Designing a minibinder against NRDP1

A protein surface that mixes hydrocarbon, exposed backbone and charged groups poses a chemical problem: a binder must cover the greasy parts while replacing any hydrogen bonds to water that it disrupts. The surface here belonged to the E3 ubiquitin-protein ligase NRDP1, and the binder was a 70-residue protein with three helices. All structures and binding effects described here were computational predictions, and none was measured in a laboratory.

Target sequence: MGYDMERFIGYVNEGLICCICRDVLQDPLQAPCEHAFCTSCIHGWLIHHNSCPEDRQFLDLCVLRPLYRYMRNDLNRLQLHCTNRGRGCEIVCSLESIDSHECDCEYTPIPCPNNACPVHVERRNLYNHVVVCEFRTRECPNGCGYVILGPEDAQHNCVAELRTELELLRVKCPR

Starting binder: SREAMRRRNAAASEADKREALAIFEELKKSGDEKDFRELRKLRKAGLKVAVNEEMVEEMNEIYFDALLLQ

Structure prediction before any mutation:
């Protein structure tokens, strides 16, 4: 599948658009007829077809080649919005650089690192969630030394547990 | 708590399957109506949630039939 056309700023040369999905080329392959496709698109097409979708010239996998270098350079220089634009990311960068940005983007939803927590938050909000997360490990607020390991463990009752330990000591050490 | 997480994960997997099936049915309907712009949108969404290669191939063939008519 190609990169969504709506993300791109300015003119996109038609030679950089996948002939199948009609979006900007991702992992481009080029036929001898010079038409270009995303790898996933042309691989899917060739399962049941043996011709170029645009001009019907014979085509199989073995003749597909990388995009011409000058076209690859033009593709890599295209400017586009971060995929997280809808979340507020205002970053615009080259297609060559967009993956690096998106790897560190503050607006990307990521899973909470606390065990069993199902929550996803944007990277910029991770700390604010983690410090109050029900699944964080925390010490009992009464200072009894008990470590609370999640919301089910929040039923910990310091007084009841201390009384139980006291009773166990009375059984072990009767006087 | 792990058992609850397993149930949530299983429910999410079933929700993903229901979404994929819903998109697939809408894709078949749009293919019958020859609405290529909607087909492009539905194929893109469907491939993100497809659960197996057979579903991918079926979604693609509906789209490819429409593409050949363009």
């Amino acid at each position: 599948m190609g990169y969504d056309m709506e993300r791109f700023i300015g003119y996109v040369n038609e030679g950089l658009i996948c002939c199948i999905c009609r979006d900007v080329l991702q992992d481009p392959l080029q036929a001898p007829c010079e038409h270009a496709f995303c790898t996933s698109c042309i691989h899917g097409w060739l399962i049941h077809h043996n011709s170029c979708p645009e001009d019907r010239q014979f085509l199989d996998l073995c003749v597909l080649r990388p995009l011409y270098r000058y076209m690859r350079n033009d593709l890599n220089r295209l400017q586009l919005h971060c995929t997280n634009r809808g979340r507020g990311c205002e970053i615009v960068c080259s297609l060559e650089s967009i993956d690096s940005h998106e790897c560190d983007c503050e607006y990307t939803p990521i899973p909470c690192p606390n065990n069993a927590c199902p929550v996803h938050v944007e990277r910029r909000n991770l700390y604010n969630h983690v410090v109050v997360c029900e699944f964080r490990t925390r010490e009992c607020p009464n200072g009894c030394g008990y470590v609370i390991l999640g919301p089910e463990d929040a039923q910990h009752n310091c007084v009841a547990e201390l009384r139980t330990e006291l009773e166990l000591l009375r059984v072990k050490c009767p006087r | 708590s792990r058992e609850a997480m397993r149930r949530r994960n299983a429910a999410a997997s079933e929700a993903d399957k229901r979404e994929a099936l819903a998109i697939f049915e809408e894709l078949k309907k749009s293919g019958d109506e020859k609405d290529f712009r909607e087909l492009r949108k539905l194929r893109k969404a469907g491939l993100k949630v497809a659960v197996n290669e057979e579903m991918v191939e079926e979604m693609n063939e509906i789209y490819f039939d429409a593409l050949l008519l363009q």

The site included the target's loop residues M1 and I20 to D23, and its helical residues C41, G44 and W45. The binder faced it mainly with helices 2 and 3. Each mutant was compared with the parent sequence, meaning the best design up to that point.

1. If tested, the mutant with R40Y in helix 2 and L67M in helix 3 would be expected to fall far behind the parent sequence. Binder R40 had lain against target R22 and hydrogen-bonded to its backbone, while binder L67 had touched target I20. The mutant gave no reliable bound structure. Tyrosine may have been a poor substitute for the long, flexible arginine, but the two mutations could not be judged separately. Both were dropped.

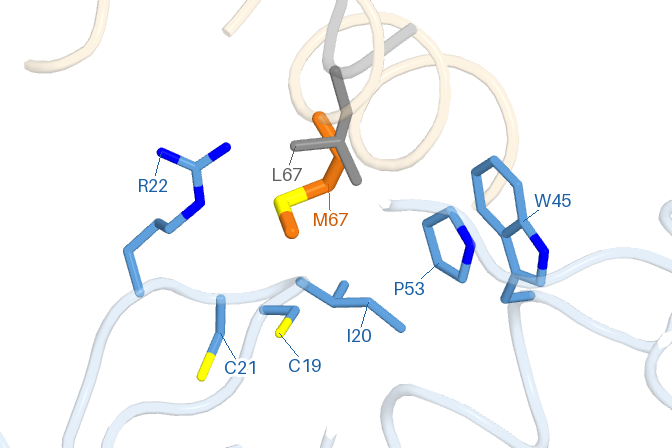
L67M, overlaid on the parent's pose near target I20, W45 and P53, with the old side chain in gray, the new one in orange and target residues in blue. The close-ups each come from a single predicted structure, whose polar contacts are dashed; the text counts only contacts that most of the models share.

2. Predicted affinity after R43W, in helix 2, stood above that of the parent sequence. The arginine had only grazed target M1, I20, C21 and C41, whereas the tryptophan settled against I20 and C21. A broad, largely nonpolar ring probably covered these side chains better than a charged group could. Binder R40 also gained contact with target C21, K44 hydrogen-bonded to the C21 backbone, and K48 reached M1. The gain came despite the loss of binder K44's salt bridge to target D4 and of contacts with target H48 and H49. R43W was carried forward.

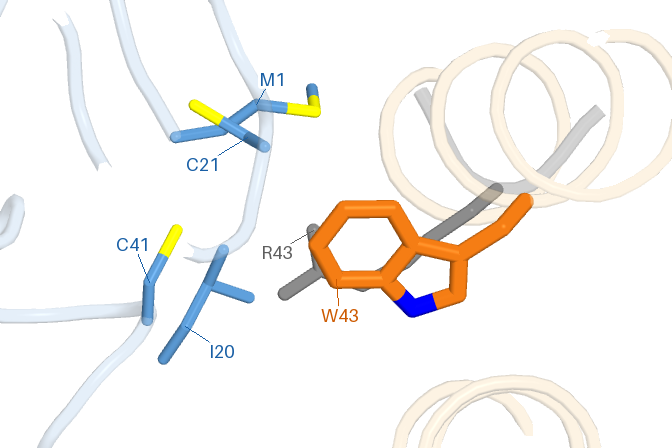
R43W beside target M1, I20, C21 and C41.

3. A mutant with D16L in helix 1 and E57Q in helix 3 was built from the new parent sequence, and it was predicted to be the stronger binder. Position 16 had no lasting contact with the target before or after, and position 57 lost its faint touch on target H48. The only new contact was a backbone hydrogen bond between binder Q70 and target R56. Removing two negative charges, or placing a good helix former at position 16, may have helped indirectly, but the contacts offered no clear explanation and neither mutation was tried alone. Both were kept.

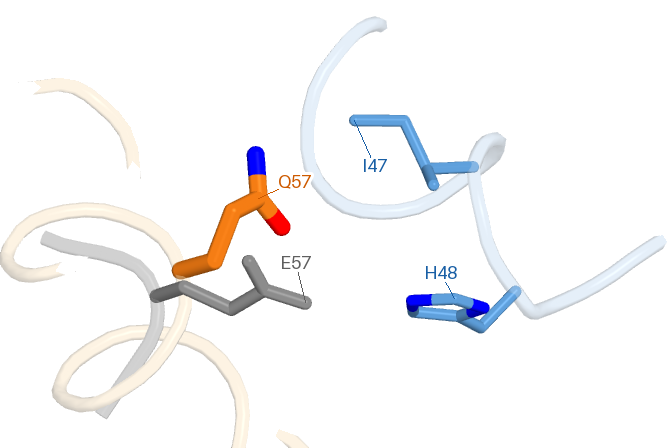
E57Q with target I47 and H48.

4. L68F, near the end of helix 3, could be thought of as a neutral mutation for predicted binding. Leucine and phenylalanine both rested on target W45 and H49. The mutant added a backbone hydrogen bond from this position to target R56, and binder L67 touched target I20, without a clear benefit. Leucine apparently supplied enough nonpolar surface already, and it stayed.

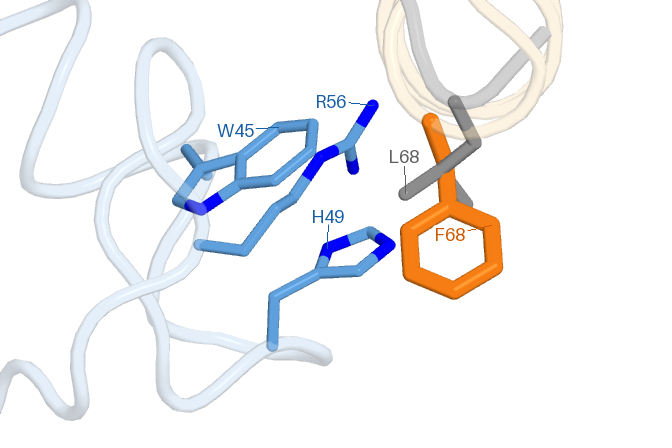
L68F with target W45, H49 and R56.

5. The model said that L67V, in helix 3, left the strength of the interface about the same. Valine kept both the packing against target W45 and the backbone hydrogen bond to R56, suggesting that a shorter side chain sufficed. The bond between binder Q70 and target R56 disappeared at no evident cost, which made it a doubtful explanation for the gain in mutant 3. The parent sequence was retained.

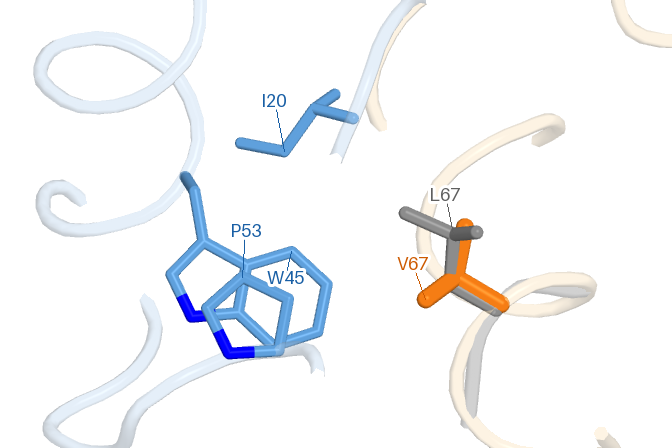
L67V near target I20, W45 and P53.

6. The predicted effect of F64S, in helix 3, was strongly detrimental. The phenylalanine had lain across target G44 and W45, but serine reached only W45. Glycine has no side chain, so it leaves room on a helix surface for a flat ring to approach the backbone, and a small polar residue probably left that room unfilled. Binder L67 and Q70 also lost their hydrogen bonds to target R56, and W43 gained a contact with target M1 as K48 lost one. F64 was kept.

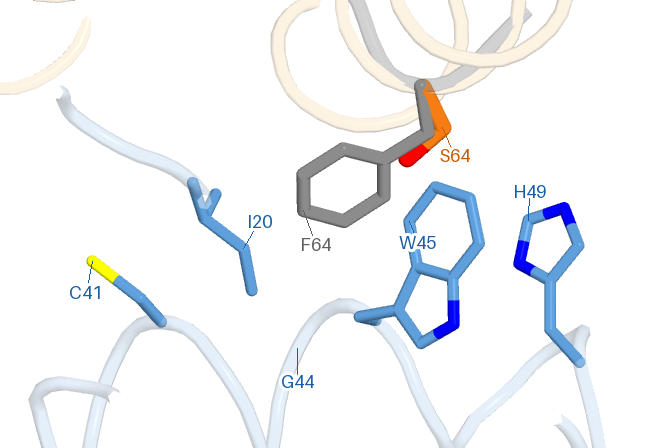
F64S among target I20, C41, G44, W45 and H49.

7. If tested, L47M in helix 2 would be expected to come out level with the parent sequence. Both side chains leaned on target M1, which was again touched by binder W43 in place of K48. Leucine and methionine are similar in size and both nonpolar, and either seemed adequate against a flexible terminal methionine. The mutation was not adopted.

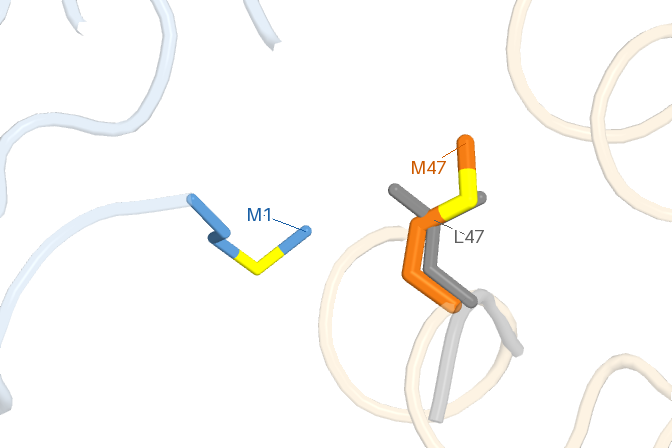
L47M next to target M1.

8. Computed affinity after E38I, in helix 2, stood about level with that of the parent sequence. Neither glutamate nor isoleucine made a persistent contact with the target, so the added hydrocarbon presumably had nothing there to cover. Unlike the pair in mutant 3, this removal of negative charge brought no gain, and E38 stayed.

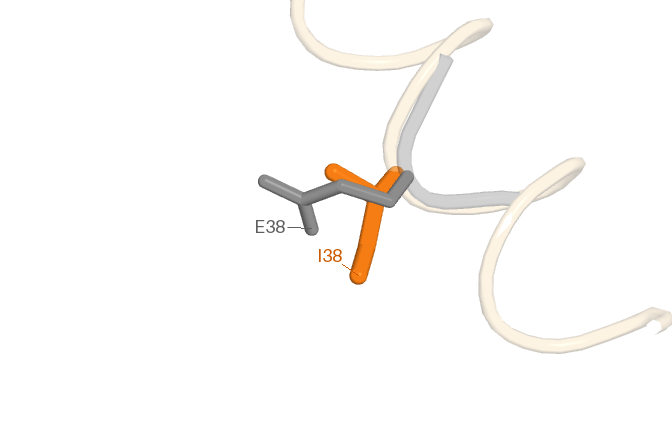
E38I, with no target residue near enough to be drawn.

9. The L67K mutant, altered in helix 3, was modelled as neither stronger nor weaker than its parent. Lysine preserved the contact with target W45 and added packing on P53, a hydrogen bond to the C19 backbone and a salt bridge with E54. The backbone hydrogen bonds of binder residues 67 and 70 to target R56 were lost. The new polar contacts may only have repaid these losses and the cost of drawing a charged group out of water. As with valine, there was no net benefit, and L67 remained.

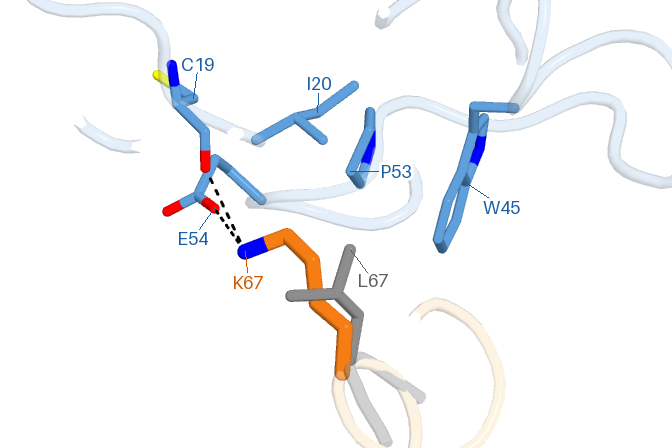
L67K with target C19, I20, W45, P53 and E54.

10. Y63K, in helix 3, amounted to a large downgrade in predicted binding. The tyrosine had done two jobs, covering target I20 and hydrogen-bonding to its backbone. With lysine, the binder could not be placed on the target with confidence. Lysine can also donate hydrogen bonds, but it lacks a rigid ring to position the donor and shield the isoleucine, which probably mattered here. Y63 was retained.

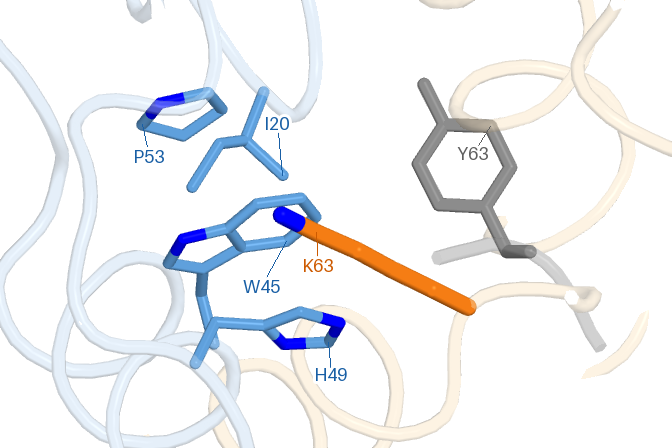
Y63K, overlaid on the parent's pose near target I20, W45, H49 and P53.

11. The model said that F64T, in helix 3, greatly weakened the interface. Like serine, threonine touched target W45 but lost G44, and a new contact between binder L67 and target I20 did not compensate. This time the hydrogen bonds to R56 survived, pointing to the missing ring and its coverage of G44 as the likely common cause. The mutant was discarded.

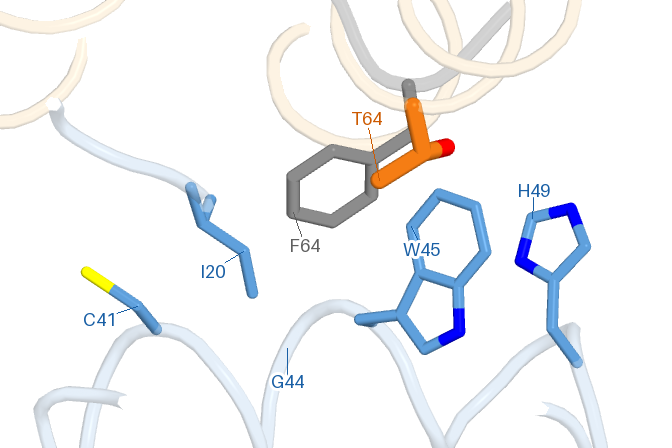
F64T among target I20, C41, G44, W45 and H49.

12. The computed effect of W43F in helix 2 together with F64I in helix 3 was severely detrimental. In the parent, W43 had covered target I20 and C21, and F64 had covered G44 and W45. The mutant yielded no dependable complex. Both replacements were hydrophobic but smaller, so size and shape may have counted for more than greasiness alone. The damage could not be assigned to either mutation, and neither was kept.

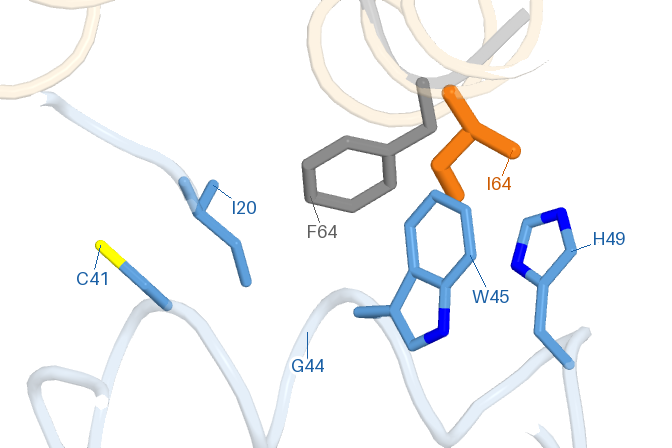
F64I, overlaid on the parent's pose near target I20, C41, G44, W45 and H49.

13. If tested, N60Q in helix 3 would be expected to finish behind the parent sequence. Asparagine and the longer glutamine each only brushed target G44. Target M1 traded its contact with binder K48 for one with W43, but the same exchange had been harmless in mutant 7. The contacts therefore did not explain the decline. N60 stayed.

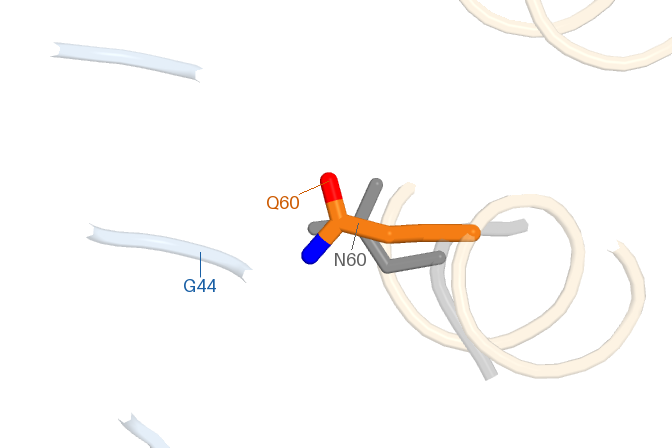
N60Q near target G44.

14. Predicted affinity after Y63I and F64M, both in helix 3, stood far below that of the parent sequence. The pair removed the adjacent rings that had covered target I20, G44 and W45, and no trustworthy binding arrangement emerged. Isoleucine had no hydroxyl for the I20 backbone, and methionine had no flat face for G44. The result agreed with the earlier losses at both positions, although their shares were unknown. Both mutations were rejected.

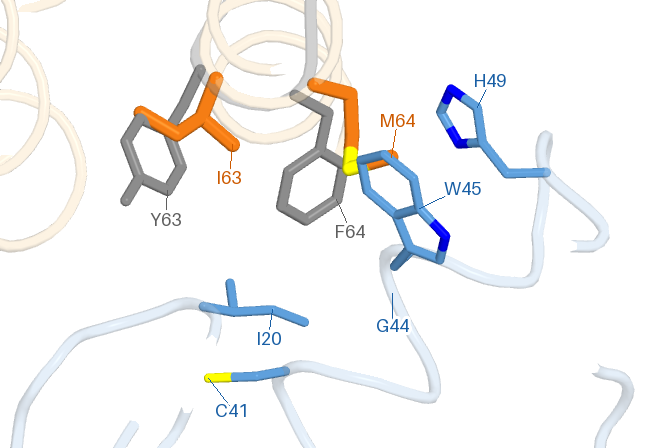
Y63I and F64M, overlaid on the parent's pose near target I20, C41, G44, W45 and H49.

15. The mutant with K44R and K48R, both in helix 2, was predicted to be a weaker binder than its parent. R44 kept the lysine's contact with target M1, its hydrogen bond to the C21 backbone and its salt bridge with D23, but no longer packed against C21. R48 lost its hold on M1, which binder W43 now touched. Charge was conserved, so the bulkier arginine tips may have fitted less well, though neither mutation was isolated. Both lysines were kept.

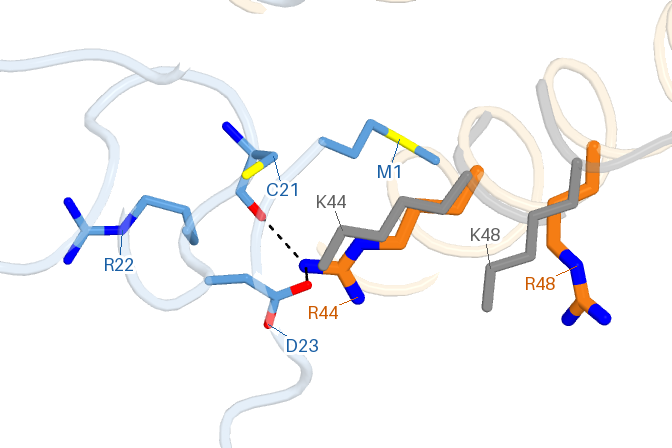
K44R and K48R with target M1, C21, R22 and D23.

The best design overall was mutant 3, carrying D16L, R43W and E57Q. It was predicted to bind far better than the starting binder, and its interface was modelled with confidence.

Final binder: SREAMRRRNAAASEALKREALAIFEELKKSGDEKDFRELRKLWKAGLKVAVNEEMVQEMNEIYFDALLLQ

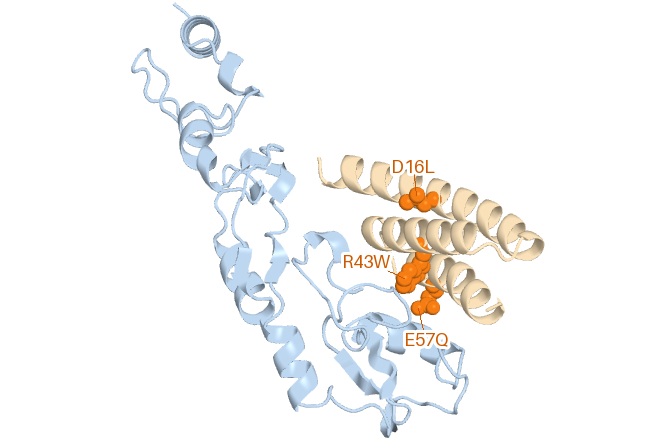
The whole final complex, with the target in pale blue, the binder in pale orange and the side chains that differ from the start as orange spheres.

The predictions favored three aromatic residues at the heart of the binder's interface: tryptophan at 43 over target I20 and C21, tyrosine at 63 to cover I20 and hydrogen-bond to its backbone, and phenylalanine at 64 across G44 and W45. Around them, the preferred design kept R40 against target C21 and R22, K44 bonded to the C21 backbone and D23, and K48 beside M1. The edges were more tolerant, accepting leucine or methionine at binder position 47, leucine, valine or lysine at 67, and leucine or phenylalanine at 68. L16 and Q57 were favored as a pair, for unclear reasons.

The predictions argued against small polar residues at 64, lysine at 63, glutamine at 60, and the paired mutations R40Y/L67M, W43F/F64I, Y63I/F64M and K44R/K48R. Above all, they favored keeping broad rings fitted to the target's nonpolar surface, while extra contacts at the rim brought no clear reward.